# Designing a minibinder for ribosomal protein L22e

Target, eukaryotic ribosomal protein L22e: MSKPAAKPATKAGAKPAAGKGGKNAPKHKFIIDYARPVSDQIFDTAAFEKFLHDHIKVDGKEGNLGDKVKIHKNDQRLTLTSQIPFSKRYLKYLTKKFLKKSTLRDFIRVVASSKDTYELRFFNLSTGDEEEE

Starting binder: GDEDEEENEERKREIRRIIRKVKRYLRKSRRRLRRRIEARSDSEEDREEIRRLRKQIREYKRLLEIYRRELERLSQ

This is the structural model for those sequences.
Amino acid sequence: MSKPAAKPATKAGAKPAAGKGGKNAPKHKFIIDYARPVSDQIFDTAAFEKFLHDHIKVDGKEGNLGDKVKIHKNDQRLTLTSQIPFSKRYLKYLTKKFLKKSTLRDFIRVVASSKDTYELRFFNLSTGDEEEE
Amino acid sequence: GDEDEEENEERKREIRRIIRKVKRYLRKSRRRLRRRIEARSDSEEDREEIRRLRKQIREYKRLLEIYRRELERLSQ
């Protein structure tokens, strides 16, 4: 979750919760790092973005994110920000569901790589990971 | 040591299992693609399914290449 990196965040102290994190800063920020499967041409980022847009529920309804949930992607990662309660585990669930629908679930695992980030890794590969560790 | 070799052999067994699974999926997708082509249907639904199956087949071939390379690396 992104902390008060809000642009017009007030100083410490009072505030509209300071801005209570309203429109100035999202309350939650999560990342799906899919750089490896994309580089191997196995992961369709546009399809993933559309899947998340269509399946995230806001006020009990799917496909209607409004200003409450925003999704931005590039070829390396997808970033999701939310003004409403949104758990990292919910994002993991949806990501696994997409992988199942895409017939990739048996080959790609969803791994927490940091507090706000999941990484998509192939099962039983060590090449790039070897270098990082 | 012996523990490292056993761990390496376990990884190879797991990768071989994954390769077999990819091969099964690839065979299934190829059969379904062949049936759609042989049916000679012009419907948009069939054209979309053919595109989907071709995409799956490409992806499974890439998965095979990735895992065969890793298996070869572990066998050095």

All structures and binding outcomes here are computed predictions, not laboratory measurements.

## Leu63 to Tyr

Q: I'm tempted to drop the binder swap Leu63 to Tyr. Would I miss a better binder?

A: No, predicted binding falls far below the baseline, the best design so far. Leu63, in helix 2, nestles against the target's Ile42, Phe107 and Phe122. Tyrosine yields no reliable pose, perhaps because its large ring fits this hydrophobic patch poorly.

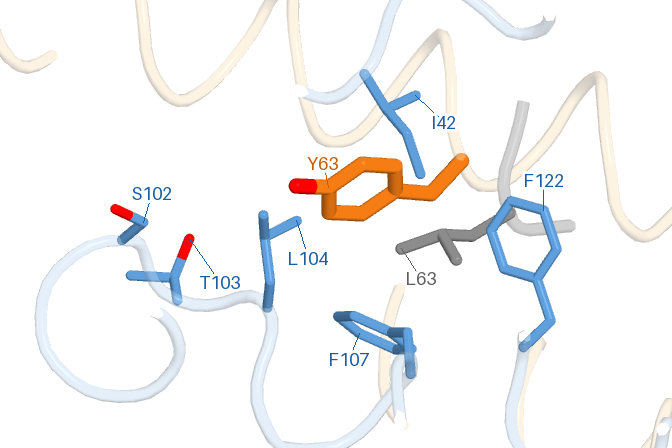
Leu63 to Tyr, with the old side chain gray, the new one orange and target residues, including Ile42, Phe107 and Phe122, blue. Dashes in these pictures mark polar contacts in a single prediction; the description keeps to bonds found in a majority of the models.

## Arg62 to Ile and Leu63 to Glu

Q: Would a candidate with Arg62 to Ile and Leu63 to Glu be preferred over the baseline?

A: No, the baseline is predicted to bind far better. The candidate has no dependable pose. Isoleucine cannot reproduce Arg62's hydrogen bonds to the target's Gln41, and glutamate brings charge to a hydrophobic site. Either could be responsible.

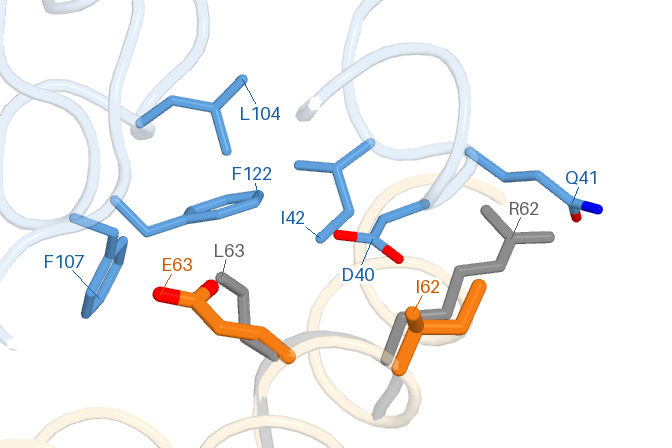
Arg62 to Ile and Leu63 to Glu, overlaid on the earlier pose, near the target's Gln41, Ile42, Phe107 and Phe122.

## Leu63 to Met and Glu70 to Val

Q: If you tried Leu63 to Met with Glu70 to Val, what would you anticipate?

A: A large predicted decline, with no trustworthy pose. Methionine is hydrophobic but lacks leucine's branched shape, while valine may not reach the target's Leu125 as Glu70 does. Their effects cannot be separated.

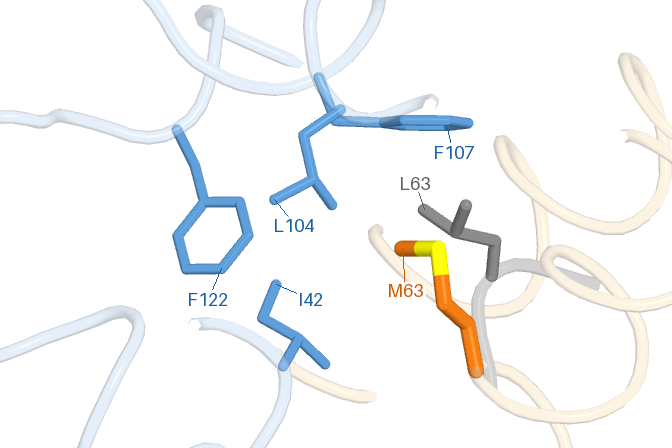
Leu63 to Met beside the target's Ile42, Leu104, Phe107 and Phe122.

## Arg62 to Pro and Arg73 to Leu

Q: Should Arg62 to Pro with Arg73 to Leu bind worse than the baseline?

A: Yes, far worse by prediction, and its placement is uncertain. The swaps remove the groups that hydrogen-bond to the target's Gln41 and form a salt bridge with its Glu130. Proline may also distort helix 2.

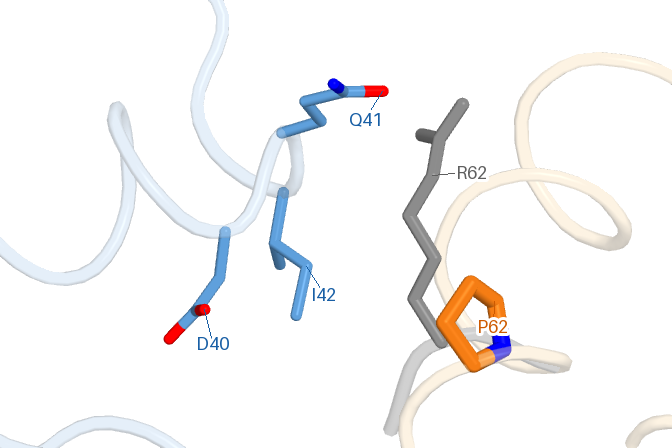
Arg62 to Pro, overlaid on the earlier pose, near the target's Asp40, Gln41 and Ile42.

## Glu14 to Leu

Q: Could you check whether Glu14 to Leu gives the target a stronger partner?

A: It gives a roughly equivalent one, as modelled. Glu14, in helix 1, only grazes the target's Asn124. Leucine packs against it, but covering this polar residue apparently adds little. The baseline stays.

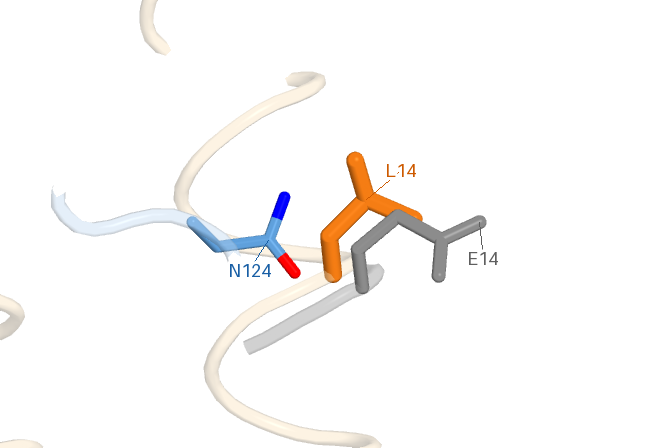
Glu14 to Leu beside the target's Asn124.

## Tyr25 to Asp

Q: Would dropping Tyr25 to Asp mean missing a better binder?

A: No, predicted binding declines. Tyr25, in helix 1, hydrogen-bonds to the target's Asp106 and rests against its Phe107. Aspartate loses the bond and hardly reaches the ring, and its charge may repel Asp106.

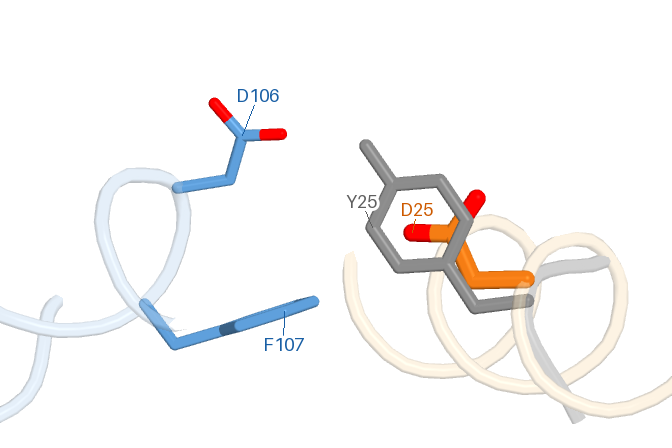
Tyr25 to Asp near the target's Asp106 and Phe107.

## Glu14 to Ser and Tyr60 to Asp

Q: Would Glu14 to Ser with Tyr60 to Asp be preferred for engaging the target?

A: No, the baseline is expected to bind better. Ser14 gains a hydrogen bond to the target's Asn124. Asp60, in helix 2, loses tyrosine's bond to the target's Thr103, which the binder's Gln56 picks up. Losing Tyr60 is the likelier cost, though it is not tested alone.

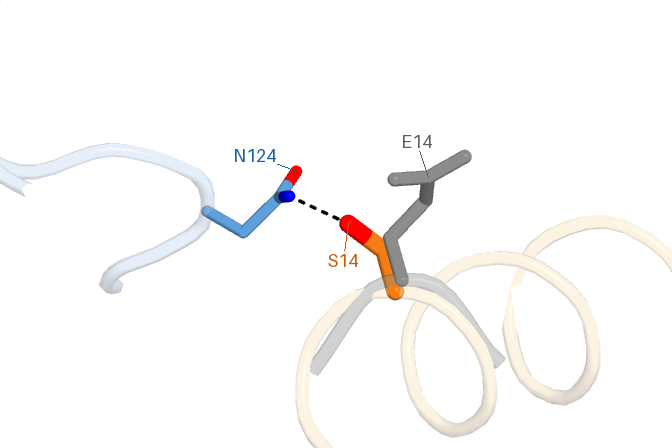
Glu14 to Ser beside the target's Asn124.

## Arg11 to Met and Arg62 to Tyr

Q: What would you anticipate from Arg11 to Met with Arg62 to Tyr?

A: A steep decline in predicted binding. Met11 gives up arginine's faint contact with the target's Asn124 to Ser126 loop. Tyr62 hydrogen-bonds to the target's Asp40 instead of Gln41, and the binder's Ile66 loses its packing on Asp40 and Phe122. That rearrangement may outweigh a new bond from the binder's Glu14 to Asn124.

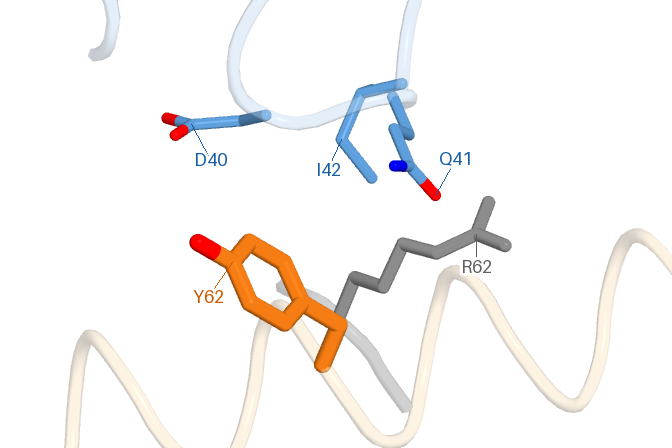
Arg62 to Tyr beside the target's Asp40, Gln41 and Ile42.

## Ile18 to Tyr and Tyr60 to Glu

Q: Should Ile18 to Tyr with Tyr60 to Glu bind worse than the baseline?

A: Yes, it is predicted to. Tyr18, in helix 1, keeps isoleucine's contacts with the target's Phe107 and Asn124 and adds Phe123. Glu60, however, merely brushes the target's Thr103. An acid at 60 again accompanies a decline, though Tyr18 could contribute.

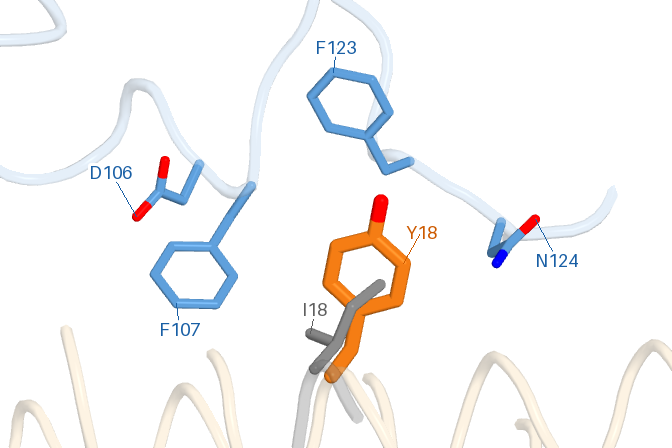
Ile18 to Tyr among the target's Asp106, Phe107, Phe123 and Asn124.

## Arg11 to Lys and Glu59 to Val

Q: Does Arg11 to Lys with Glu59 to Val give the target a stronger partner?

A: Yes, a stronger predicted partner, and both swaps enter the baseline. Lys11, like arginine, only skims the target. Val59, in helix 2, packs against the target's Ile42, which glutamate scarcely reached, and the binder's Glu14 gains a hydrogen bond to the target's Asn124. The hydrophobic match is a plausible cause, but neither swap is isolated.

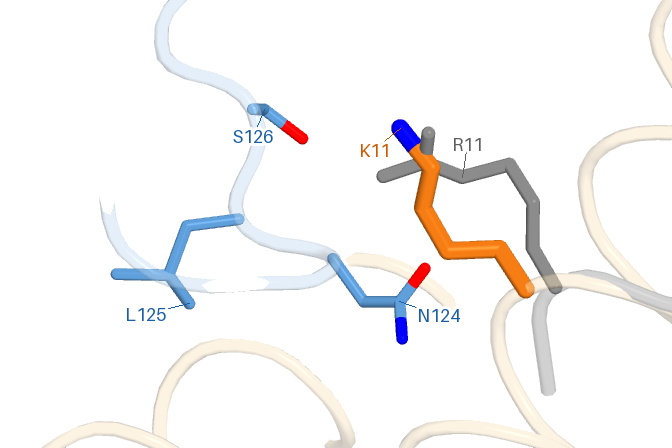
Arg11 to Lys near the target's Asn124, Leu125 and Ser126.

## Glu38 to Ala

Q: If I set aside Glu38 to Ala, do I miss a better binder?

A: No, predicted binding is about the same, so the baseline stands. Neither side chain at this helix 1 position makes lasting contact with the target.

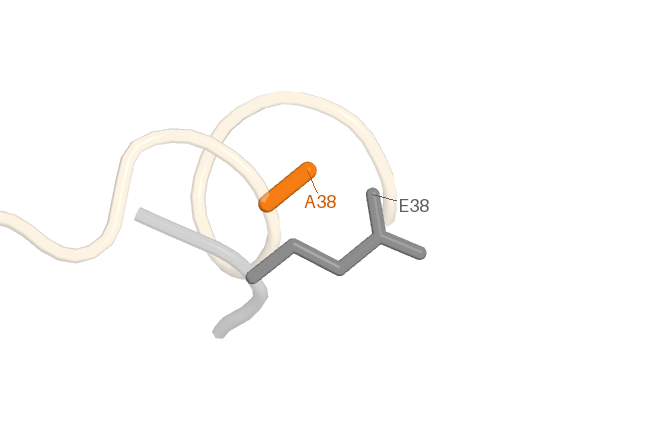
Glu38 to Ala, with no target residue close enough to draw.

## Tyr67 to Thr

Q: Would Tyr67 to Thr be preferred over the baseline?

A: No, the baseline is predicted to bind far better. Tyr67, in helix 2, hydrogen-bonds to the target backbone at Phe107 and Phe123 and leans on Leu125. Threonine only packs against Phe123, and the binder's Glu14, Ile18 and Ile66 lose contacts too. Tyrosine's long reach seems to anchor both helices.

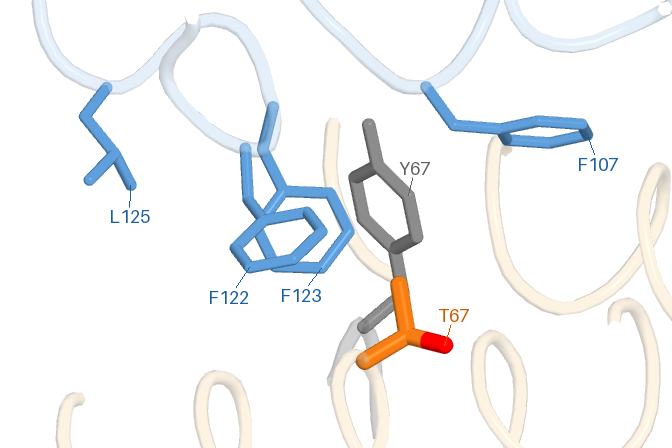
Tyr67 to Thr among the target's Phe107, Phe122, Phe123 and Leu125.

## Val22 to Trp and Tyr67 to Leu

Q: What outcome would you expect from Val22 to Trp with Tyr67 to Leu?

A: A large predicted decline, without a credible pose. Leucine lacks the hydroxyl that bonds Tyr67 to the target backbone. Tryptophan may also crowd the target's Phe107, which Val22 touches from helix 1.

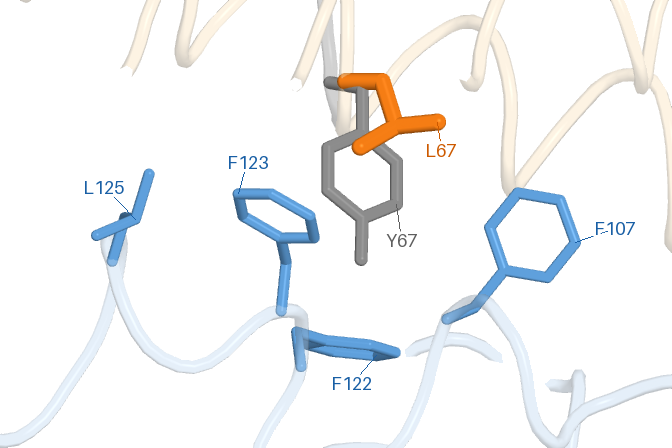
Tyr67 to Leu near the target's Phe107, Phe122, Phe123 and Leu125.

## Leu63 to Glu

Q: Should Leu63 to Glu, on its own, bind worse than the baseline?

A: Yes, far worse in the prediction, with no convincing pose. This swap alone is enough, probably because burying a charge against the target's Ile42, Phe107 and Phe122 is costly.

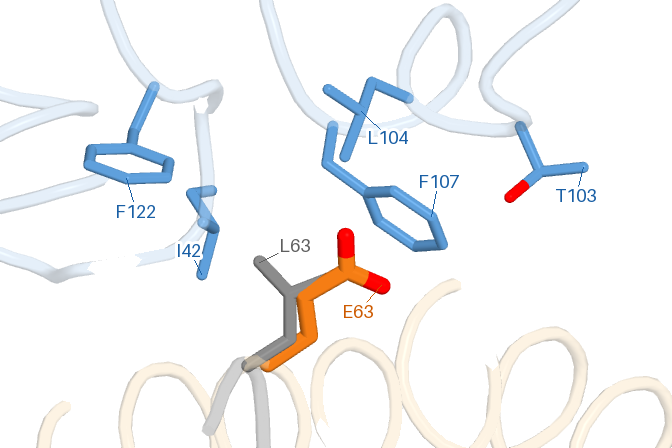
Leu63 to Glu beside the target's Ile42, Phe107 and Phe122.

## Ile18 to Lys

Q: Could you check whether Ile18 to Lys makes a stronger partner?

A: It is predicted to be equivalent, and is not carried forward. Lysine keeps the packing against the target's Phe107 and Asn124, adds Phe123 and hydrogen-bonds to the Asp106 backbone. Its long carbon chain may stand in for isoleucine, but the extra contacts bring no clear gain.

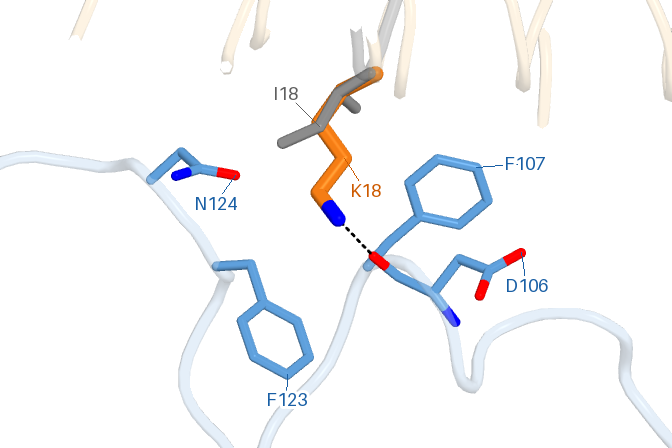
Ile18 to Lys among the target's Asp106, Phe107, Phe123 and Asn124.

## Tyr60 to His

Q: I'm tempted to drop Tyr60 to His. Would I miss a better binder?

A: Yes, it is predicted to bind better and becomes the baseline. Histidine keeps the hydrogen bond to the target's Thr103, adds one to that residue's backbone and packs against Phe107. The binder's Tyr25 also settles against Thr103 and Asp106. A compact polar ring seems to suit this spot better than tyrosine or an acid.

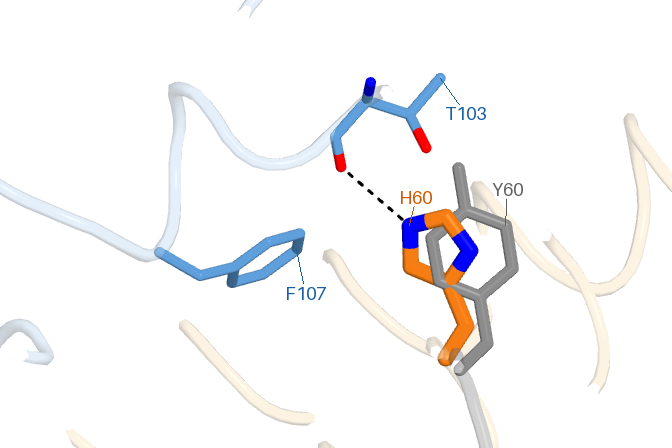
Tyr60 to His beside the target's Thr103 and Phe107.

## Glu14 to Met

Q: Would Glu14 to Met be preferred over the baseline?

A: No, neither is predicted to bind better, so the baseline remains. Methionine packs against the target's Asn124, which glutamate now only grazes, while the binder's Glu70 loses a hydrogen bond to the target's Ser126 backbone. As with leucine, covering Asn124 seems to earn little.

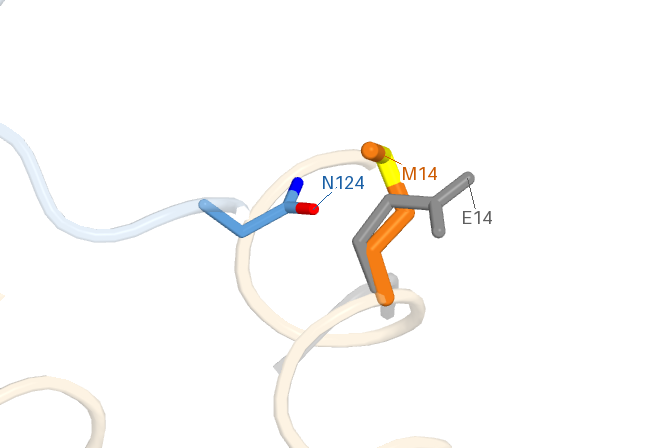
Glu14 to Met beside the target's Asn124.

## The best design

The best design carries Arg11 to Lys, Glu59 to Val and Tyr60 to His. It is predicted to bind far better than the starting binder, with a confidently modelled interface.

Final binder: GDEDEEENEEKKREIRRIIRKVKRYLRKSRRRLRRRIEARSDSEEDREEIRRLRKQIRVHKRLLEIYRRELERLSQ

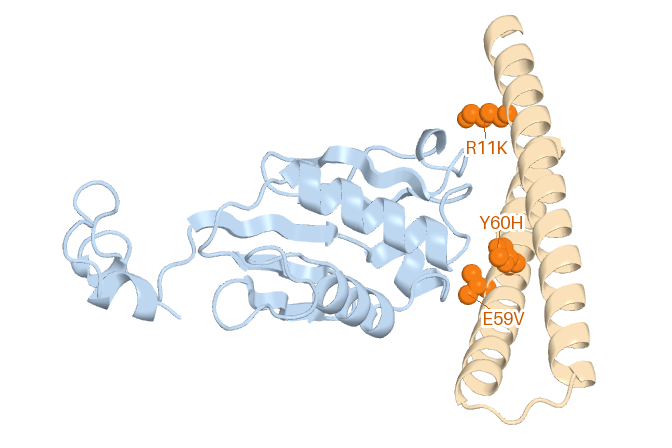
The final complex, with the target pale blue, the binder pale orange and side chains that differ from the start as orange spheres.

## What this target wants

The predictions favor a hydrophobic center ringed by hydrogen bonds. On the binder, Leu63 meets the target's Ile42, Phe107 and Phe122. Val59 and Ile66 add cover for Ile42, while Ile18, Lys21 and Val22 surround Phe107.

Around this center, the predictions favor polar rings: Tyr67 to reach the target's Phe123 backbone, Tyr25 for its Asp106 and His60 for its Thr103. The binder's Lys55 forms a salt bridge with the target's Asp44, and Glu70 meets its Leu125 and Ser126. Arg62 is safest kept, although its replacements all come paired with other swaps.

In the binder, avoid charge or extra bulk at 63, smaller side chains at 67, and acids at 25 and probably 60. Positions 14 and 38 tolerate the single swaps tried, and 18 accepts lysine, all without a predicted gain.